Scientist: How does an antibody grip a surface where oily patches sit right beside charged side chains? This site, on the antibiotic biosynthesis monooxygenase from Neisseriales, combines hydrophobic strands with helices that mix nonpolar residues, glutamates and arginines.

Colleague: It has to cover the nonpolar parts without stranding charges away from water or a polar partner. The structures and binding effects we discuss are model predictions, so experiments might show something different.

Scientist: The target sequence is: MAVTARPDHSVRYACSGPWPQSAQGIVMSVFIFATLQCKPECTAAVCVAMRDMQQASRQEAGCQQYQVLQPADQSDVLHVFEAYQDMAAVEAHRVAAHYLAYREWVADKLAAPVEVKLLQPLD

The starting antibody Fv is: VH: QVQLLESGGKLVKPGGSLRLSCAASGFTFGLVHMIWIRQAPGKGLEWISYIDALGNTAIYADSLMGRFTISRDNAKNSLYLQMNSLRTEDTAVYYCARGGDMSDPPPVPPGAPYHWGQGTLVTVSS VL: DIVMTQSPLSLPVTPGEPASISCRSSQSVEYSAGVQLLEWYLQKPGQSPQLLIYLASKRASGVPDRFSGSGSGTDFTLKISRVEAEDAGVYYCMQSVQFPHTFGGGTKVEIK

Predicted starting complex, target first:
Amino acid sequence: MAVTARPDHSVRYACSGPWPQSAQGIVMSVFIFATLQCKPECTAAVCVAMRDMQQASRQEAGCQQYQVLQPADQSDVLHVFEAYQDMAAVEAHRVAAHYLAYREWVADKLAAPVEVKLLQPLD
Amino acid sequence: QVQLLESGGKLVKPGGSLRLSCAASGFTFGLVHMIWIRQAPGKGLEWISYIDALGNTAIYADSLMGRFTISRDNAKNSLYLQMNSLRTEDTAVYYCARGGDMSDPPPVPPGAPYHWGQGTLVTVSS
Amino acid sequence: DIVMTQSPLSLPVTPGEPASISCRSSQSVEYSAGVQLLEWYLQKPGQSPQLLIYLASKRASGVPDRFSGSGSGTDFTLKISRVEAEDAGVYYCMQSVQFPHTFGGGTKVEIK
């Protein structure tokens, strides 16, 4: 766990009370819905990789949910529903070693760019 | 294609105020963090402010002393920098930049300036 | 703040020859094992900066393979294997591991 419980102050990297310069102060869960279109010959391998991504992502301190889903009638499509405690947790996911390794590995296995939606609660 | 276009730079007197705008197109604005960087004439680059993709968290360089406010309007694909109590040392070209997102072919980190605008010149002089 | 120190400040290079630029940080820019949050930018005369290298060693889209980045922790190098006229400009490194993000002071590459 990299998250520190350091209270206010002056730890310039931490939010200010520990984090510097944050004016907003409101922390809201961040939701992501992603859609992957696999090349048909790659679907089985991508499914294995996404199970590994699911397990590794669930170990991230700020990841609240990570669920890989497949349409019942489209075997070459995967959806990922993700929930993070805040945007900093999303950023941590996107520079995590398992994520970067996956992105490099998957680059030539998808039929289309990943569709990503950044979502917030309706209420 | 990605385009970022800054506007609003002009000559202002010390103590004055100015609002910069950055118009974005060619990508999904709400998926990226936005960054302001400035460059004083003949000097290097200085990171000055960041705002996350949802507009929930903004962070500033300490050198700004609370005088600047970053904001964004995702419905208008626009980024703003409100500058108050301007000083001569704020004279610079101001660049807006976007970070990487999950859909970009190269996985550029979300906090790293990826695409940059052409800049807008702010001159603070009597 | 993490201080980023570049050397040399100015680098005259003959076309076709290699160039090497150093960037050192006052603290590690390693985010996690093997992940270095270190970027390189080129600002050509009269232009805005452009991303060359991200994550210390990955070339951005459209960047020629004569550019390569290496290093870890606190010591980083940008190499140009055969300098071309269009490579002239000021090169900056930047860390994005902690706020505030900070740039090096720049290295001016001049073509002789």
């Amino acid at each position: 766990m990299a998250v520190t419980a350091r209270p206010d102050h002056s730890v310039r990297y931490a939010c200010s009370g520990p984090w510097p310069q944050s004016a907003q102060g409101i922390v809201m869960s961040v939701f992501i819905f992603a859609t992957l279109q696999c090349k048909p010959e790659c679907t089985a391998a991508v499914c294995v990789a996404m199970r590994d991504m699911q397990q590794a992502s669930r170990q991230e301190a700020g990841c609240q949910q990570y669920q890989v889903l497949q349409p019942a009638d489209q075997s070459d499509v995967l959806h990922v529903f993700e929930a993070y405690q805040d945007m900093a947790a999303v950023e941590a996911h996107r520079v995590a070693a398992h994520y970067l390794a996956y992105r490099e590995w998957v680059a030539d296995k998808l039929a289309a760019p990943v569709e990503v939606k950044l979502l917030q609660p309706l209420d | 294609q990605v385009q970022l276009l800054e506007s609003g730079g002009k000559l202002v007197k010390p103590g004055g105020s100015l609002r910069l705008s950055c118009a974005a197109s060619g990508f999904t604005f709400g998926l990226v963090h936005m960054i302001w960087i400035r460059q004083a004439p003949g000097k290097g680059l200085e990171w000055i402010s960041y705002i996350d993709a949802l507009g929930n968290t903004a962070i500033y360089a300490d050198s700004l002393m609370g005088r600047f406010t970053i904001s964004r309007d995702n419905a208008k694909n626009s980024l703003y920098l409100q500058m108050n109590s301007l000083r001569t040392e704020d004279t610079a070209v101001y660049y807006c930049a976007r970070g990487g997102d999950m859909s970009d072919p190269p996985p550029v980190p979300p906090g790293a300036p990826y695409h940059w605008g052409q800049g807008t010149l702010v001159t603070v002089s009597s | 703040d993490i201080v980023m120190t570049q050397s040399p400040l100015s680098l005259p290079v003959t076309p076709g020859e290699p160039a090497s630029i150093s960037c050192r940080s006052s603290q590690s820019v390693e985010y996690s094992a093997g992940v270095q949050l270190l970027e390189w930018y080129l600002q050509k005369p009269g232009q805005s900066p452009q991303l060359l290298i991200y994550l210390a060693s990955k070339r951005a889209s459209g960047v020629p393979d004569r550019f390569s980045g290496s290093g870890s922790g606190t010591d980083f190098t940008l190499k140009i294997s055969r300098v071309e006229a269009e490579d002239a400009g000021v090169y900056y490194c930047m860390q994005s591991v902690q706020f505030p993000h900070t740039f090096g002071g720049g290295t001016k590459v001049e073509i002789k």

H: and L: mark its heavy and light chains, and unprefixed residues are the target's. Numbering is sequential along each chain rather than following an antibody scheme. Each variant is compared with the reference, the best design so far. What does H:Asn56Gln do?

Colleague: H:Asn56, in CDR-H2, only grazes Gln24. Predicted binding is about the same with glutamine. The pose shifts and the longer amide brushes Met28, Val30, Met87 and Gln120, probably too lightly to matter.

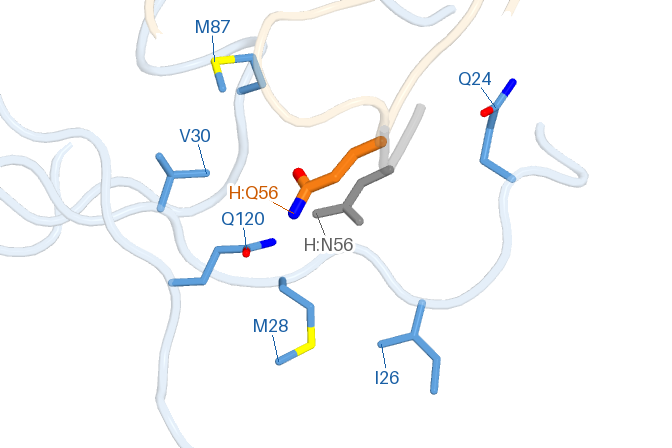
H:Asn56Gln near Gln24, Met28, Val30, Met87 and Gln120, with the old side chain gray, the new one orange and target residues blue. These views use one predicted model apiece and draw its polar contacts as dashes; the discussion ignores those that don't recur across predictions.

Scientist: And L:Gln98Glu, in CDR-L3?

Colleague: The glutamine rests against Tyr13. The modelled interaction stays about as strong. Glutamate keeps no lasting contact, which suggests that the Tyr13 contact contributes little.

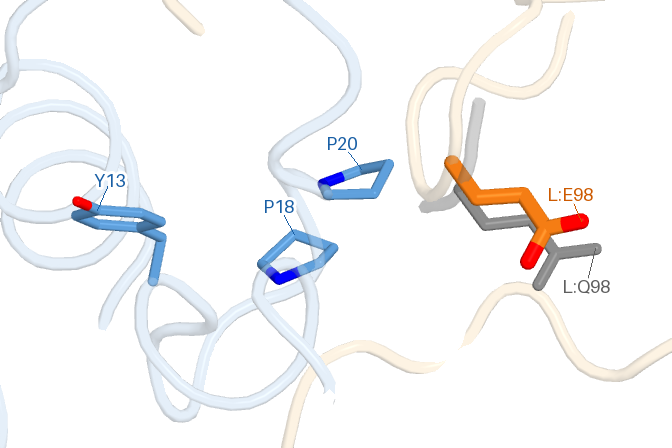
L:Gln98Glu with target Tyr13, Pro18 and Pro20.

Scientist: What about H:Leu54Ile?

Colleague: This CDR-H2 leucine lies on a hydrophobic patch formed by Val30, Met87 and Leu118. Expected affinity hardly moves. Isoleucine loses Val30 but keeps the other two, apparently covering enough of the patch.

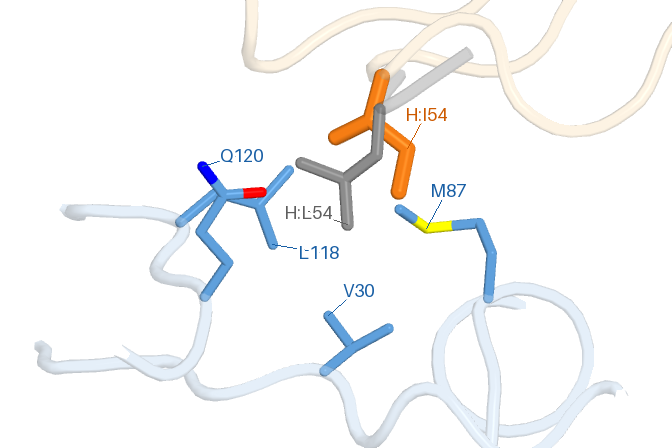
H:Leu54Ile with target Val30, Met87, Leu118 and Gln120.

Scientist: H:Met102Phe puts an aromatic ring in CDR-H3. What follows?

Colleague: The methionine nestles against Ile32, Arg94 and Val116, while its backbone hydrogen-bonds to Arg103. The variant is about as likely to bind, by the model. Phenylalanine keeps all of these but Ile32, so either large hydrophobic side chain seems to serve.

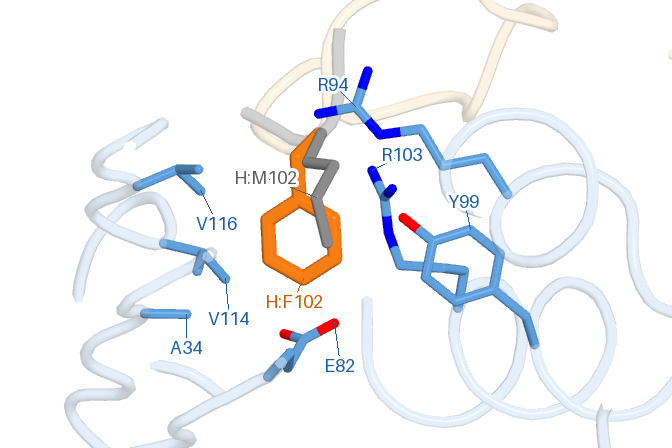
H:Met102Phe with target residues including Arg94, Arg103 and Val116.

Scientist: And L:Val97Leu?

Colleague: This CDR-L3 valine has no persistent contact with the target, and predicted binding is essentially unchanged. Leucine makes none either. In the shifted pose, H:Pro107 meets Leu100, while the H:Asp101 backbone loses its hydrogen bond to Arg94. The starting design is still the reference.

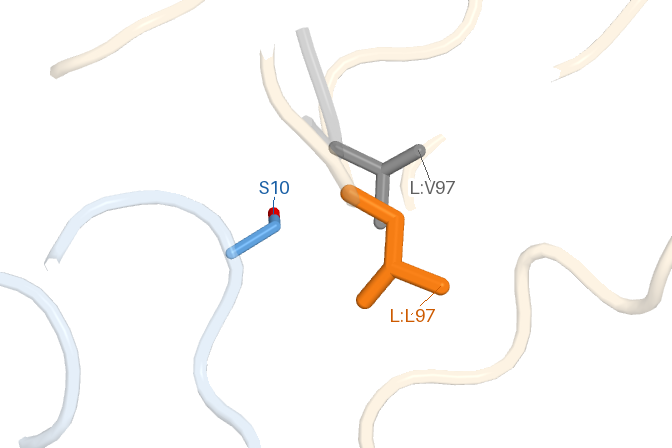
L:Val97Leu with target Ser10.

Scientist: What happens with H:Asp52Tyr and L:Leu37Glu together?

Colleague: H:Asp52, in CDR-H2, sits against Met87, and L:Leu37, in CDR-L1, against Val95. The variant is far less likely to bind, by the model, and is dropped. It cannot be placed reliably on the target, so there are no new contacts to interpret. Tyrosine might crowd its surroundings, or glutamate might bury a charge against valine, but neither can be singled out.

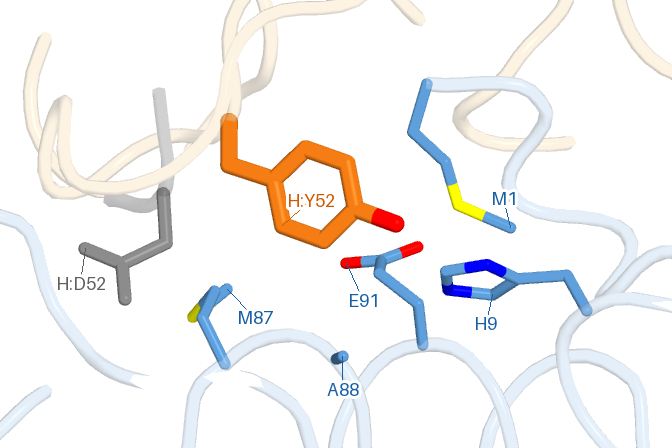
H:Asp52Tyr with target residues including Met87, Ala88 and Glu91.

Scientist: And H:His33Asn with L:Tyr31Phe?

Colleague: H:His33, in CDR-H1, touches Met87 and Glu91 and hydrogen-bonds to the latter. L:Tyr31, in CDR-L1, covers Ala92 and Val95. The pair is predicted to improve binding and becomes the reference. Asparagine keeps the Glu91 bond without the packing, and phenylalanine keeps both nonpolar contacts. The pose shifts, and the H:Asp101 backbone loses its bond to Arg94. A compact donor may suit the glutamate, or a ring without a hydroxyl may suit the oily patch; the credit cannot be divided.

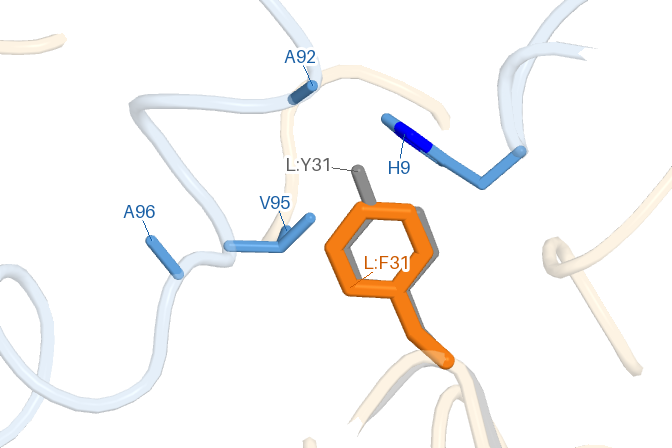
L:Tyr31Phe with target His9, Ala92, Val95 and Ala96.

Scientist: What does H:Pro106Leu do?

Colleague: That CDR-H3 proline just skims Arg103. The substitution is expected to enhance affinity and is carried forward. Leucine also only skims Arg103, so the contacts don't explain the gain. Removing proline's backbone constraint may let the loop settle differently.

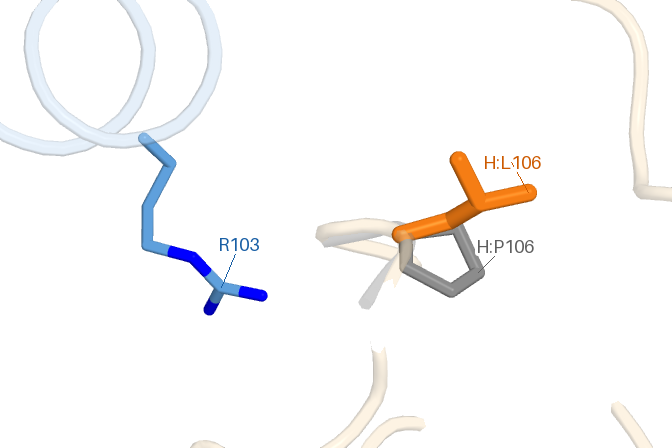
H:Pro106Leu with target Arg103.

Scientist: And H:Gly111Asn, further along that loop?

Colleague: The glycine has no stable partner on the target. With asparagine the modelled interaction gets stronger, making this the new reference. Its amide hydrogen-bonds to Glu91, and H:Tyr50 now leans on that glutamate too. A carboxylate can accept several hydrogen bonds, so another donor plausibly offsets the cost of taking it out of water.

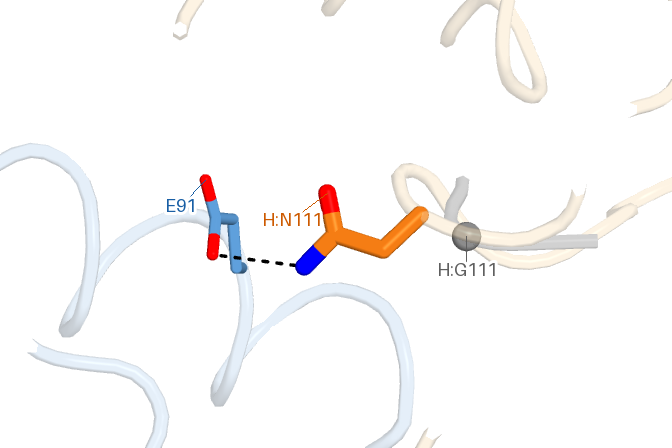
H:Gly111Asn with target Glu91.

Scientist: What about H:Asn111Gly combined with L:Val35Tyr?

Colleague: H:Asn111 makes that Glu91 bond, and L:Val35, in CDR-L1, touches Ala97 and Leu100. This variant is expected to be a weaker binder, so the reference stands. Tyrosine keeps the valine's contacts and hydrogen-bonds to the Ala101 backbone, while L:Ser32 gains bonds to the backbones of Val95 and Ala97. However, H:Gly111 and H:Tyr50 both let go of Glu91, and H:Pro107 leaves Leu100. The losses around Glu91 probably outweigh the gains, consistent with the previous variant, though tyrosine's own effect isn't isolated.

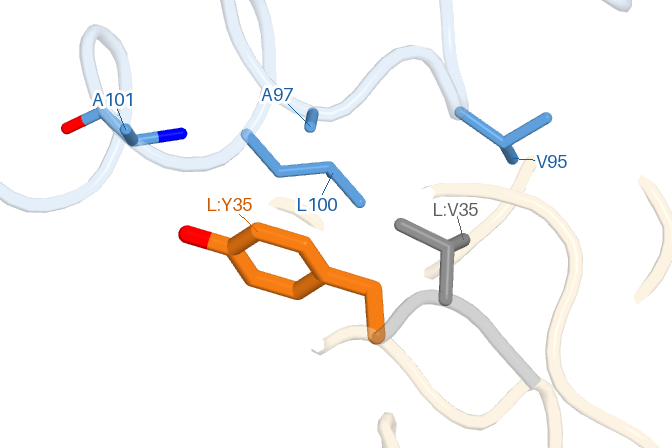
L:Val35Tyr with target Val95, Ala97, Leu100 and Ala101.

Scientist: And L:Leu37Tyr?

Colleague: The leucine sits against Val95. Replacing it is predicted to impair binding greatly, so it stays. Tyrosine still touches Val95, hydrogen-bonds to its backbone and reaches Pro18, while H:Tyr50 and H:Ile59 meet Pro20. But H:Tyr50 loses its packing against Glu91, H:Pro109 leaves Val95, and L:Phe31 leaves Ala92. The larger ring may lever the antibody out of its fit along the helix.

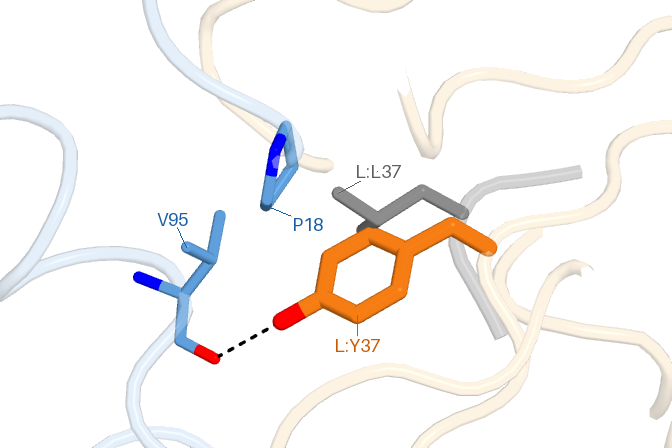
L:Leu37Tyr with target Pro18 and Val95.

Scientist: How does H:Met102Phe fare on the current reference?

Colleague: Methionine still contacts Ile32, Arg94 and Val116, with its backbone bonded to Arg103. Expected affinity is again about level, and methionine remains. This time phenylalanine preserves all those contacts, and H:Ser103 picks up Val114. The ring appears to do the same job as the flexible chain.

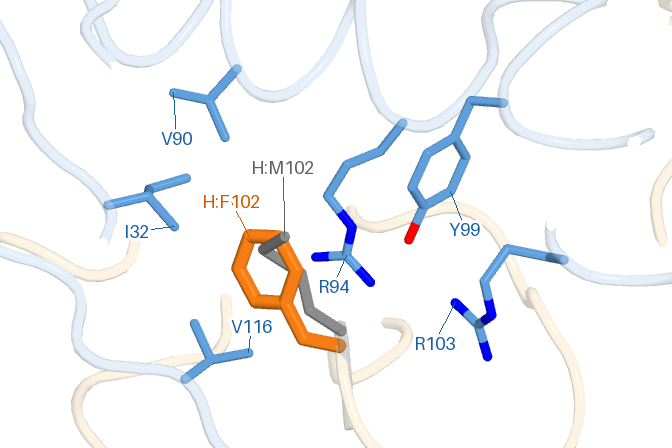
H:Met102Phe with target residues including Ile32, Arg94, Arg103 and Val116.

Scientist: And H:Ile59Tyr, in CDR-H2?

Colleague: The isoleucine doesn't engage the target consistently. The variant is expected to be a comparable binder and isn't kept. Tyrosine merely brushes Gln21, and H:Tyr50 loses its packing against Glu91. The position seems peripheral.

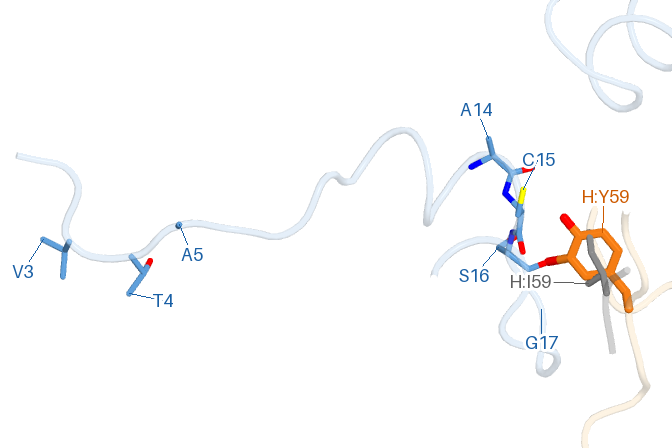
H:Ile59Tyr with target Val3 to Ala5 and Ala14 to Gly17.

Scientist: What about H:Ser103Thr with L:Phe31Lys?

Colleague: H:Ser103, in CDR-H3, lightly touches Pro113 and Val114, and L:Phe31 covers Ala92 and Val95. The modelled interaction is much the same, leaving the reference in place. Threonine settles against Val114 and Val116, while lysine holds only Val95, presumably through its hydrocarbon stem. Packing also lapses between H:Tyr50 and Glu91, and between H:Leu54 and Gln120. Gains and losses may cancel, or both substitutions may be neutral.

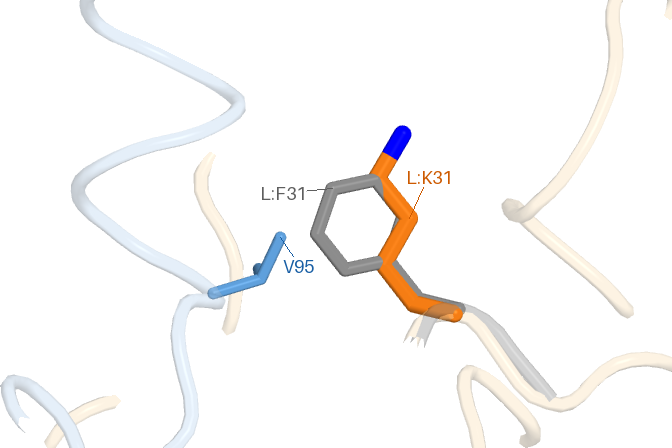
L:Phe31Lys with target Val95, the old binder overlaid on the new pose.

Scientist: And H:Leu54Phe with L:Val97Ile?

Colleague: In the reference, H:Leu54 touches Val30, Met87, Leu118 and Gln120, while L:Val97 has no regular partner. Predicted binding scarcely changes, and neither substitution is adopted. Phenylalanine keeps those contacts and adds Leu119, isoleucine stays unengaged, and H:Tyr50 loses its packing against Glu91. Leucine may already cover the useful part of the patch.

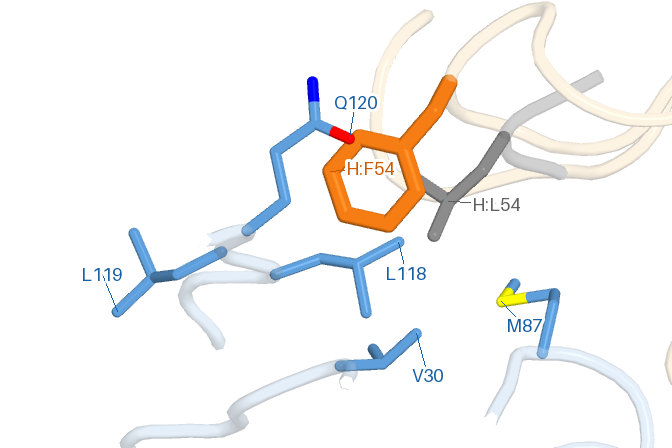
H:Leu54Phe with target Val30, Met87, Leu118, Leu119 and Gln120.

Scientist: What does H:Leu54Gly do?

Colleague: It replaces the same leucine on the same patch. The substitution is expected to reduce affinity, so leucine is retained. Glycine makes no lasting contact. Since isoleucine and phenylalanine are tolerated, the likely requirement is hydrophobic bulk rather than one exact shape.

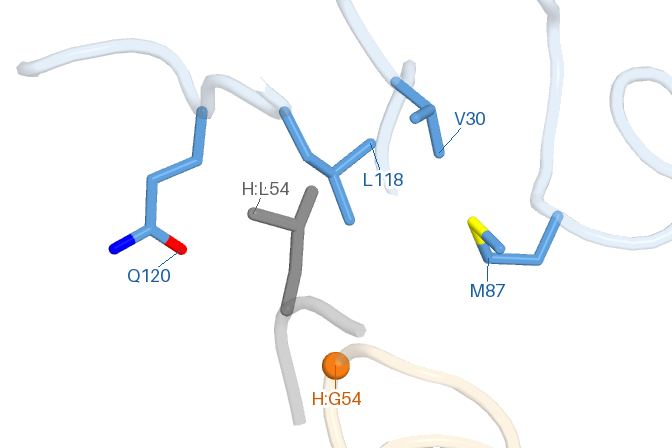
H:Leu54Gly with target Val30, Met87, Leu118 and Gln120.

Scientist: And H:Ile59Leu?

Colleague: Here again the isoleucine has no firm contact to lose. The variant is roughly as likely to bind, by the model, and the reference holds. Leucine reaches Arg12 and Tyr13, while H:Tyr50 loses its packing against Glu91. Contacts with the target's N-terminal stretch seem to offer little.

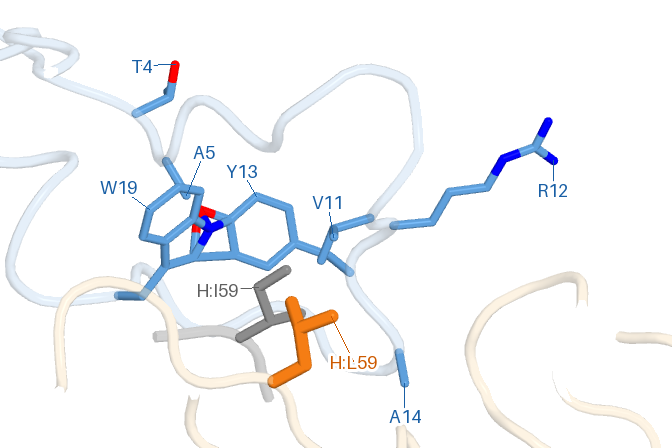
H:Ile59Leu with target residues including Val11, Arg12, Tyr13 and Trp19.

Scientist: Which design comes out best overall?

Colleague: The one carrying H:His33Asn, H:Pro106Leu, H:Gly111Asn and L:Tyr31Phe. It is expected to be a far stronger binder than the start, and its interface is predicted with confidence.

Its sequence is: VH: QVQLLESGGKLVKPGGSLRLSCAASGFTFGLVNMIWIRQAPGKGLEWISYIDALGNTAIYADSLMGRFTISRDNAKNSLYLQMNSLRTEDTAVYYCARGGDMSDPLPVPPNAPYHWGQGTLVTVSS VL: DIVMTQSPLSLPVTPGEPASISCRSSQSVEFSAGVQLLEWYLQKPGQSPQLLIYLASKRASGVPDRFSGSGSGTDFTLKISRVEAEDAGVYYCMQSVQFPHTFGGGTKVEIK

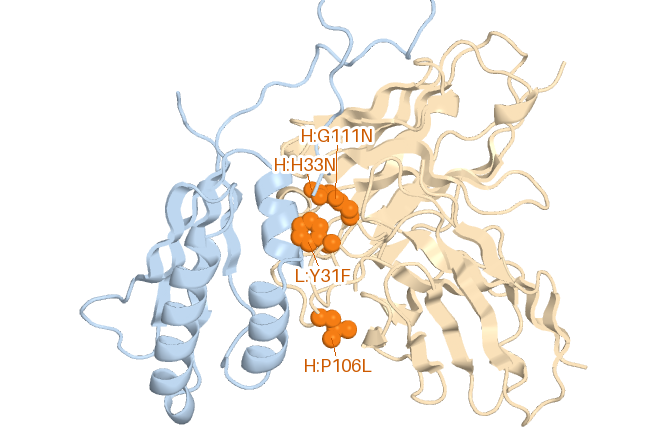
The whole final complex, with the target pale blue, the binder pale orange and side chains that differ from the start as orange spheres.

Scientist: So what does this target want from a binder?

Colleague: The predictions favor hydrogen-bond donors around Glu91, supplied by H:Asn33, H:Tyr50 and H:Asn111, with the clearest evidence for H:Asn111. The target's arginines pair with the CDR-H3 backbone, Arg94 at H:Gly100 and Arg103 at H:Met102 and H:Asp104, while L:Lys58 forms a salt bridge with Glu104. Within CDR-H3, H:Leu106 is favored over proline, possibly for reasons of loop shape.

They also favor sizeable hydrophobic side chains at H:Leu54, over Val30, Met87 and Leu118, and at H:Met102, over Ile32 and Val116, with some freedom of shape. Along the helical face, nonpolar L:Phe31, L:Val35, L:Leu37 and L:Leu55 join CDR-H3 prolines in covering Ala92, Val95, Ala97 and Leu100.

They disfavor stripping away the H:Leu54 side chain, withdrawing donors from Glu91, enlarging L:Leu37 to tyrosine, and combining H:Asp52Tyr with L:Leu37Glu. Variants that reach toward the target's N-terminal stretch show no predicted gain, so the fit around Glu91 and the neighboring hydrophobic patches deserves priority.